Student: What surface does this minibinder cover?

Tutor: It lies across strands of a Cupin 2 barrel domain-containing protein from Halococcus, and over neighboring loops and helices bearing aromatic and charged side chains. All structures and binding effects here are predicted, not measured.

Student: The target sequence is: MSYTKVNYEETESTQGLHFLRDPLGCEDHGVSVLDAEPNWDGFEHDHADEGEEEVYVLVDGAATITVDDEDVAMDVGDAVRVSPGTTRQITTGDEGAQFVITGAP

The binder starts as: RRFSREELDALREFLESLLKSMSRKGRRKLLRVLVRIANEIERNGDDPELEEVIQSIIFQFSNV

This is the structural model for those sequences.
Amino acid sequence: MSYTKVNYEETESTQGLHFLRDPLGCEDHGVSVLDAEPNWDGFEHDHADEGEEEVYVLVDGAATITVDDEDVAMDVGDAVRVSPGTTRQITTGDEGAQFVITGAP
Amino acid sequence: RRFSREELDALREFLESLLKSMSRKGRRKLLRVLVRIANEIERNGDDPELEEVIQSIIFQFSNV
């Protein structure tokens, strides 16, 4: 057997962000689930120091991801790729939002 | 207990510098500790500015 299973609700989290890379033992990429509350302002940040490309997939609710000062509205099913050096910030409205977020390396 | 703005700025700068100098493995270990610290501060509810500094560092250096 060469698999590991983890329920994200059982992992460490902060501000609704649940990290799955280490619990799953991933070696070449990471995955997180963000359960963002209604009317939440996420932290503006980038990943230039890590060199990590990320994809944000909205799986429930609705949100805006602001990428280098451009607001990109997201509905369920939308996916946004953000390059490592690009600043991003997620904000949510009255519904909140759930994201699956992947990153590599 | 509250920290001054100057103390919080110094902490942010120190943590950023430290994390940038660490290996990927060491960085992830420290970030896990910072998550636990942020959760303890949140549970106590007594220093939202410190909580925010630590959370912003977590978001900046973790997959987000």

Each variant is compared with the best binder so far, the parent sequence. What about methionine in place of its Arg24 and leucine in place of Arg36?

Tutor: The pair is predicted to be neutral, so the parent sequence stays. Met24 avoids the like charge of target Arg21 but loses a hydrogen bond to target Glu50's backbone. Leu36 touches target Glu12 without the former salt bridge.

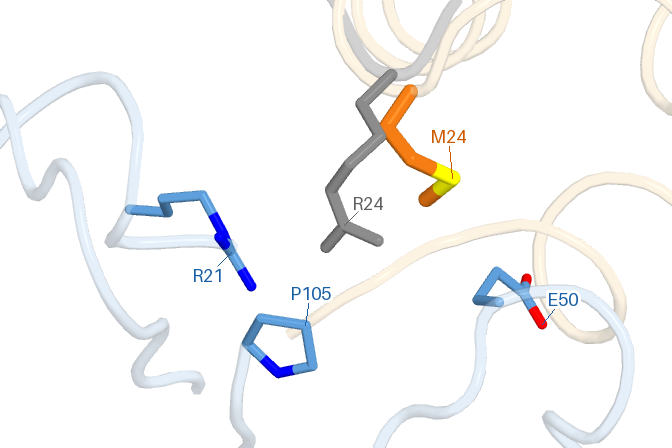
Methionine (orange) in place of binder Arg24 (gray), with target Arg21, Glu50 and Pro105 (blue). Throughout, dashed lines are the polar contacts of just the one model drawn; only those that persist from model to model count as bonds in the text.

Student: Glutamine in place of Arg32, again with leucine in place of Arg36?

Tutor: No affinity change is expected. Salt bridges to target Asp22 and Glu12 give way to a hydrogen bond and packing, respectively, suggesting neither bridge is essential.

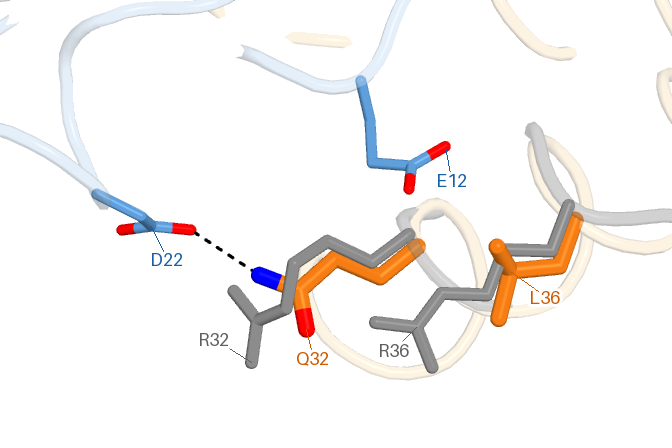
Glutamine and leucine in place of Arg32 and Arg36, with target Glu12 and Asp22.

Student: Arginine in place of Lys20, and alanine in place of Val64?

Tutor: This is predicted to be beneficial and becomes the parent sequence. Arg20 adds a salt bridge to target Asp49. Ala64 still touches target Ile101 and gains backbone hydrogen bonds with target Val31 and Glu52, perhaps because a smaller side chain lets the tail settle closer. Either substitution could be responsible.

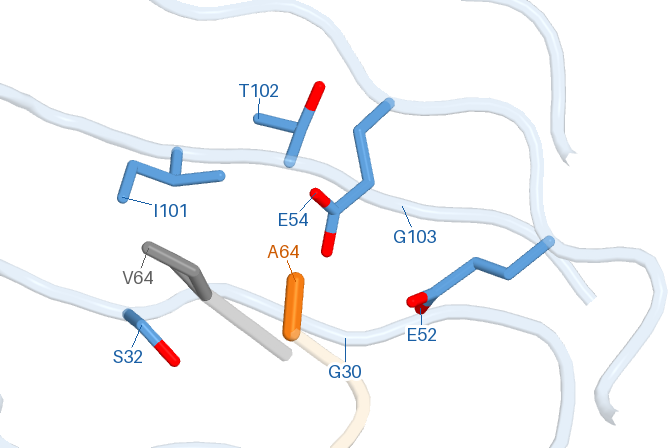
Alanine in place of Val64, with target Ser32, Glu52, Ile101 and Thr102.

Student: Phenylalanine in place of Arg36?

Tutor: The prediction is neutral. The salt bridge to target Glu12 disappears and the ring finds no lasting partner, so that bridge again looks dispensable.

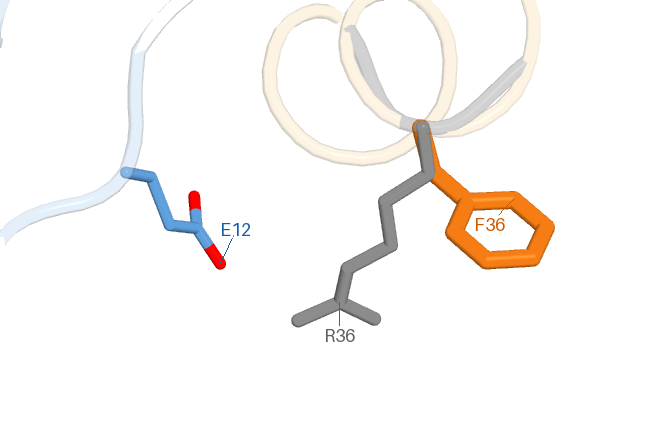
Phenylalanine in place of Arg36, with target Glu12.

Student: Histidine in place of Arg32, with tyrosine in place of Ala64?

Tutor: Together they are expected to reduce affinity. His32 trades salt bridges with target Glu12 and Asp22 for hydrogen bonds. Tyr64 reaches target Leu17 and Phe19 but loses the backbone bond to target Glu52, so its bulk may displace the tail.

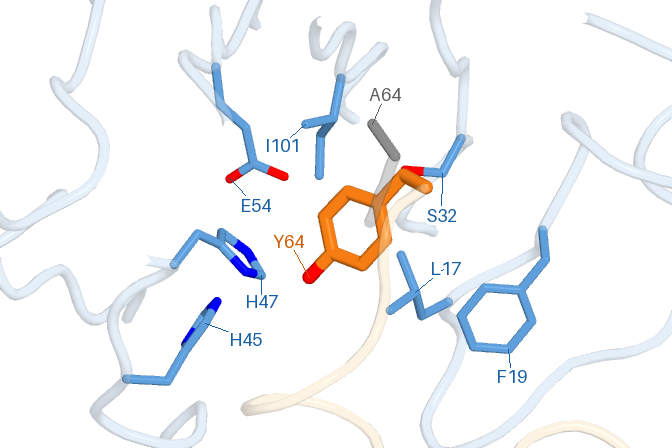
Tyrosine in place of Ala64, with target Leu17, Phe19, Ser32 and Ile101.

Student: And leucine in place of Arg32, with isoleucine in place of Ala64?

Tutor: That variant is predicted to be deleterious. Leu32 loses the salt bridges and only grazes target Asp22. Ile64 keeps alanine's backbone bonds while fitting a branched side chain against target Val31 and Ser32. Lost charge or crowding could explain the result.

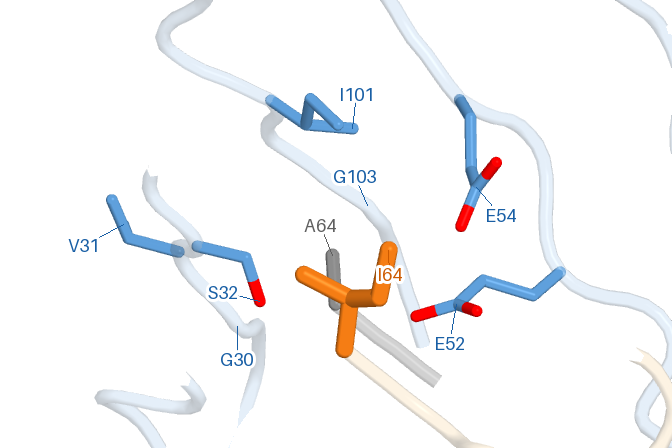
Isoleucine in place of Ala64, with target Val31, Ser32 and Ile101.

Student: What about leucine in place of both Arg20 and Glu42?

Tutor: Reduced affinity is expected. Leu20 still touches target Asp49 but cannot pair with its charge. Binder Glu42 had only brushed target Gln15, making the lost salt bridge the likelier cause.

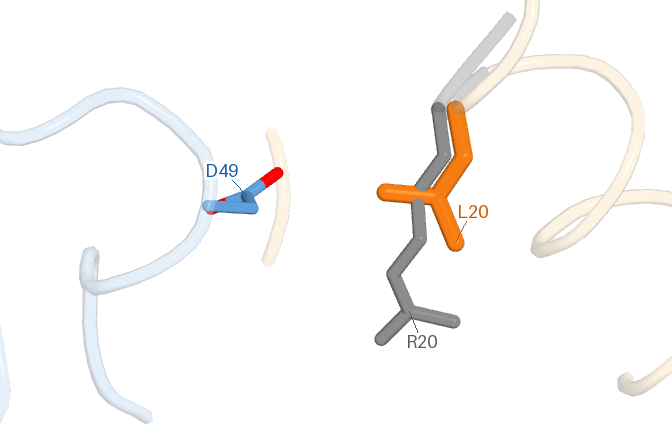
Leucine in place of Arg20, with target Asp49.

Student: Alanine in place of Arg28, and glutamate in place of Gln55?

Tutor: These are predicted to be neutral. Ala28 gives up a salt bridge to target Asp22 but also removes a positive charge near target Arg21, effects that may cancel. Glu55 preserves glutamine's hydrogen bond to target Thr14 and its packing.

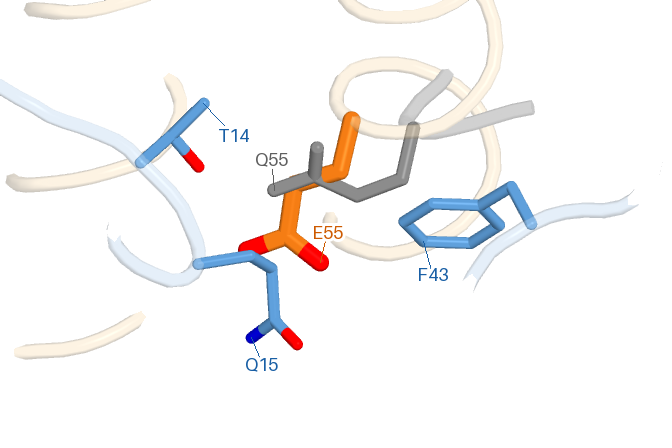
Glutamate in place of Gln55, with target Thr14, Gln15 and Phe43.

Student: Methionine in place of both Gln55 and Phe59?

Tutor: The predicted effect is deleterious. Phe59 nestles among target Gln15, Leu17, Trp40, Phe43 and His45, whereas Met59 misses Gln15 and Trp40. A flexible chain may fill this site less well than a ring, though Met55 also loses the hydrogen bond to target Thr14.

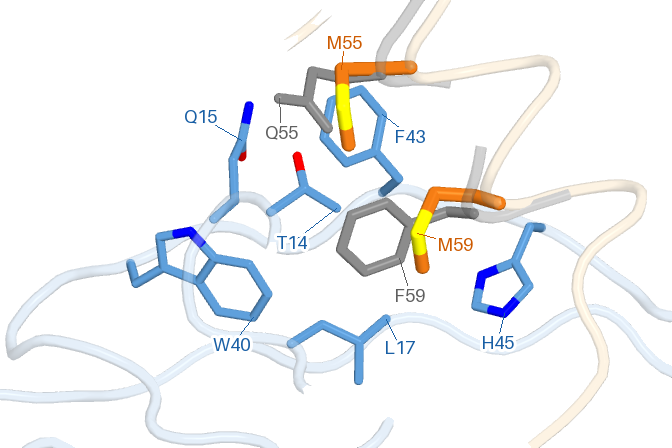
Methionine in place of Gln55 and Phe59, with target Thr14, Trp40, Phe43 and His45.

Student: Glutamate in place of Asn63?

Tutor: This substitution is expected to enhance affinity and is carried forward. Asparagine merely rested against target Arg21 and Glu52. Glutamate adds contact with target Glu50 and a salt bridge to target Arg21, which probably outweighs the bridges that binder Arg24 and Arg27 lose with that same Glu50.

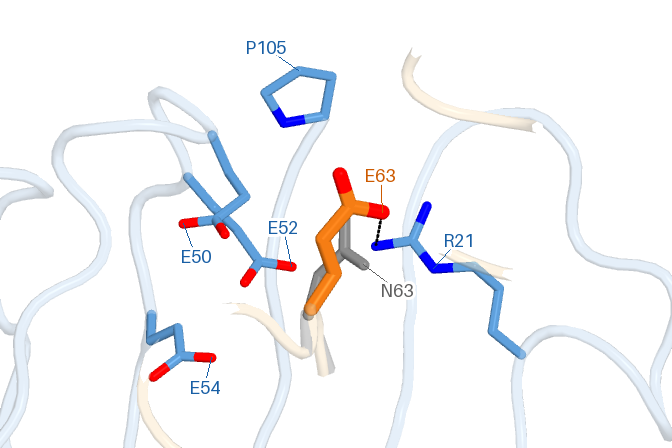
Glutamate in place of Asn63, with target Arg21, Glu50 and Glu52.

Student: Asparagine in place of the binder's Glu52, and glycine in place of Ser62?

Tutor: The pair is predicted to be beneficial, and both join the parent sequence. Asn52 rests against target Phe43, which glutamate hardly reached. Gly62 has less contact with target Phe19 than serine did, while binder Ile58 now meets that ring. Glycine may help the tail bend, but the two contributions cannot be separated.

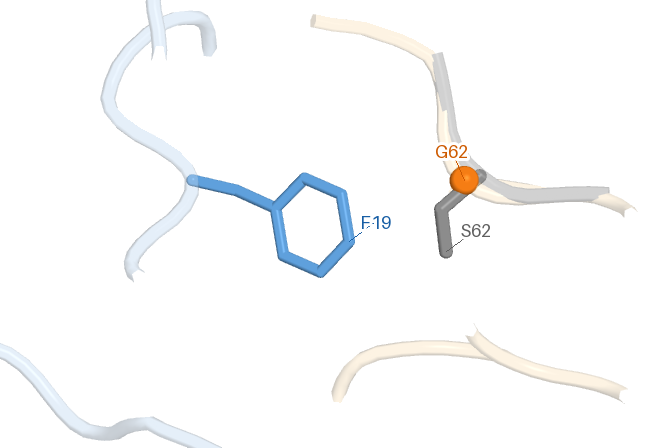
Glycine in place of Ser62, with target Phe19.

Student: Tyrosine in place of Arg32, plus threonine in place of Phe59?

Tutor: They are expected to reduce affinity sharply. Tyr32 exchanges the salt bridge with target Asp22 for contact with target Glu12. Of the ring's former partners, Thr59 retains only target Phe43 and His45.

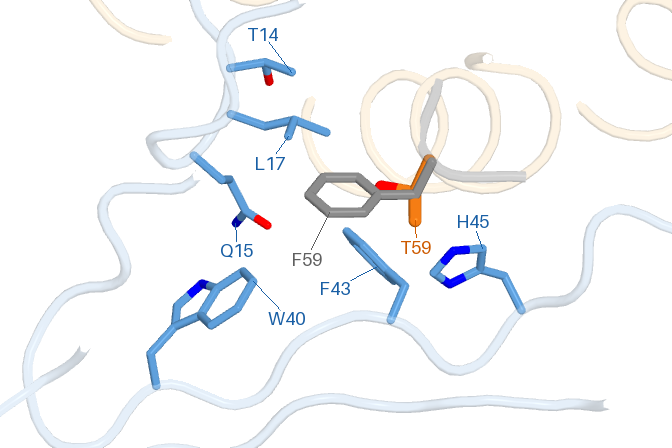
Threonine in place of Phe59, with target Leu17, Trp40, Phe43 and His45.

Student: And threonine in place of Phe59 alone?

Tutor: It is predicted to be deleterious, though less severely. Contacts with target Gln15, Leu17 and Trp40 vanish, suggesting that a small polar residue underfills the site. By comparison, Tyr32 apparently adds its own cost in the preceding variant.

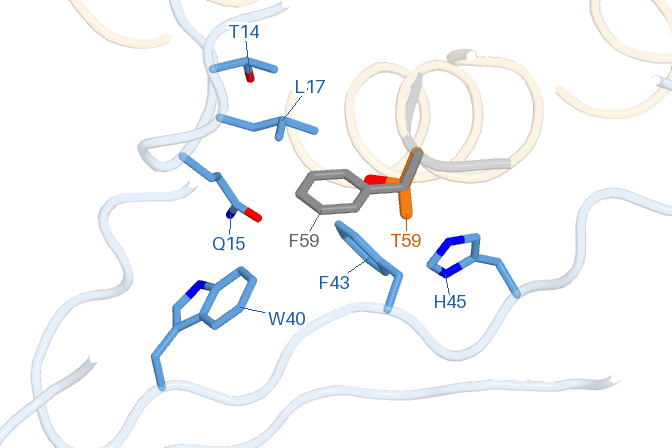
Threonine in place of Phe59, with target Gln15, Leu17, Trp40 and Phe43.

Student: Threonine in place of Phe59, with arginine in place of Gln60?

Tutor: Again the prediction is deleterious. Besides the lost ring contacts, Arg60 gives up glutamine's hydrogen bonds to target Asp46 and its contact with target His45. The outcome resembles that of Thr59 alone, so any added cost is unclear.

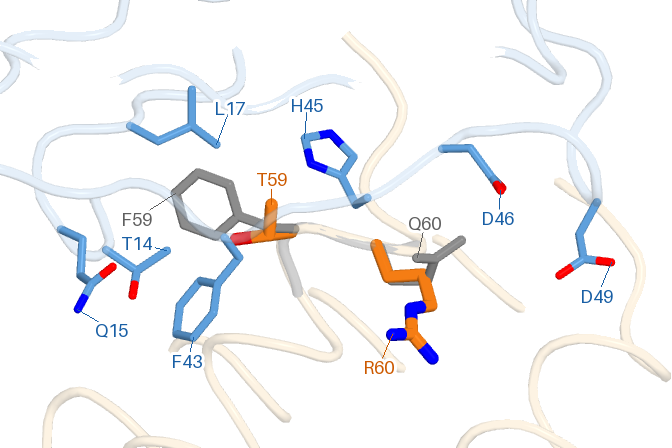
Threonine and arginine in place of Phe59 and Gln60, with target Phe43, His45 and Asp46.

Student: Lysine in place of Gln60, and valine in place of Ala64?

Tutor: This variant is predicted to be strongly deleterious. Lys60 also loses the bonds to target Asp46. Val64 keeps its backbone bonds and touches more of the target's strands, while binder Glu63 ends up near the like charge of target Glu52. Lost bonds and crowding may both contribute.

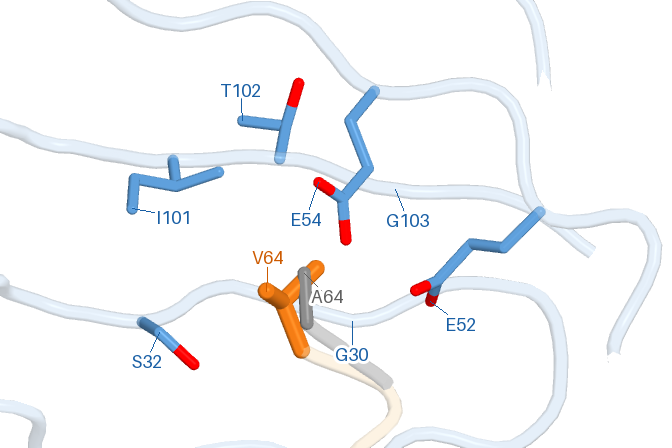
Valine in place of Ala64, with target Gly30, Ser32, Ile101 and Gly103.

Student: Isoleucine in place of Val35?

Tutor: Predicted affinity is about unchanged. Isoleucine keeps contact with target Thr14 and extends to target Phe19 without evident benefit, so valine stays.

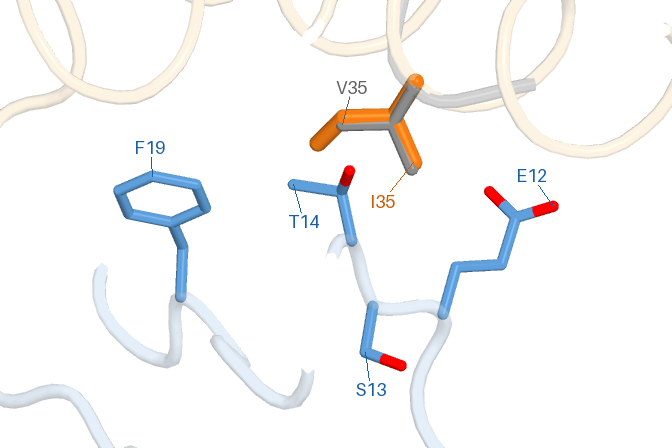
Isoleucine in place of Val35, with target Thr14 and Phe19.

Student: Glutamine in place of Arg28, with leucine in place of Ala64?

Tutor: A large reduction in affinity is expected. Leu64 loses backbone bonds with target Val31 and Glu52, bonding instead to target Leu20 and Arg21. Gln28 turns the salt bridge with target Asp22 into a hydrogen bond. Since the Ala28 variant tolerates losing that bridge, the shifted tail is the likelier cause.

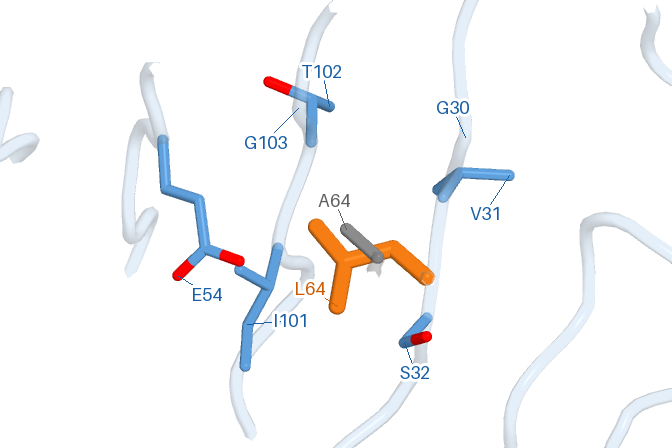
Leucine in place of Ala64, with target Val31, Ser32, Glu54 and Ile101.

Student: Valine in place of Gln55?

Tutor: That is predicted to be neutral and is not kept. Valine lies against target Gln15 and Phe43 as glutamine does, suggesting polarity is optional here.

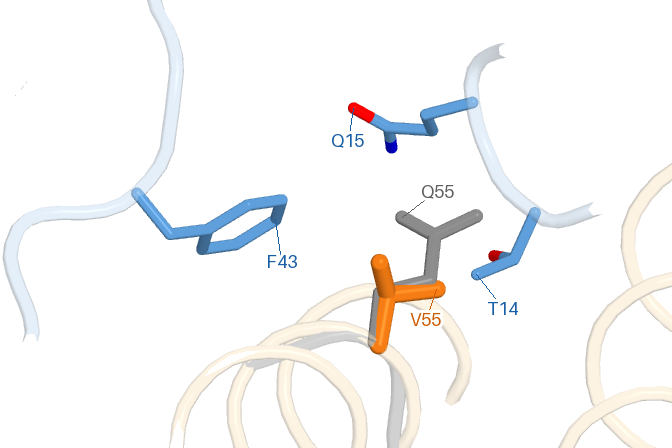
Valine in place of Gln55, with target Thr14, Gln15 and Phe43.

Student: Which design comes out best?

Tutor: The one carrying Arg20, Asn52, Gly62, Glu63 and Ala64, which together are expected to enhance affinity greatly over the start, with a confidently modelled interface. Its sequence is: RRFSREELDALREFLESLLRSMSRKGRRKLLRVLVRIANEIERNGDDPELENVIQSIIFQFGEA

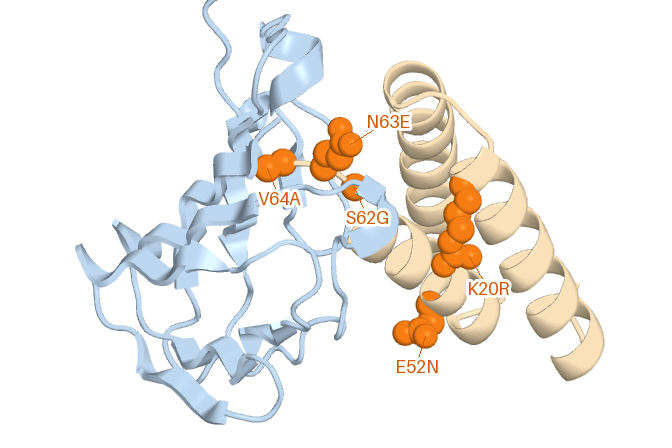
The final complex, with the target pale blue, the binder pale orange and side chains differing from the start as orange spheres.

Student: So what does this target want from a binder?

Tutor: The predictions favor phenylalanine at binder position 59, against target Leu17, Trp40, Phe43 and His45, and an acidic residue at 63 to pair with target Arg21. Single substitutions support both.

Paired substitutions suggest, less firmly, arginine at 20 for target Asp49, glutamine at 60 for target Asp46, asparagine at 52 beside target Phe43, and a compact tail of Gly62 and Ala64, the latter bonding through its backbone to target Val31. Binder positions 35, 36 and 55 tolerate some variety.

The predictions argue against removing the ring at 59 and, more tentatively, against enlarging residue 64, putting a positive charge at 60 or placing tyrosine at 32. At the tail especially, touching more of the target does not ensure better predicted binding.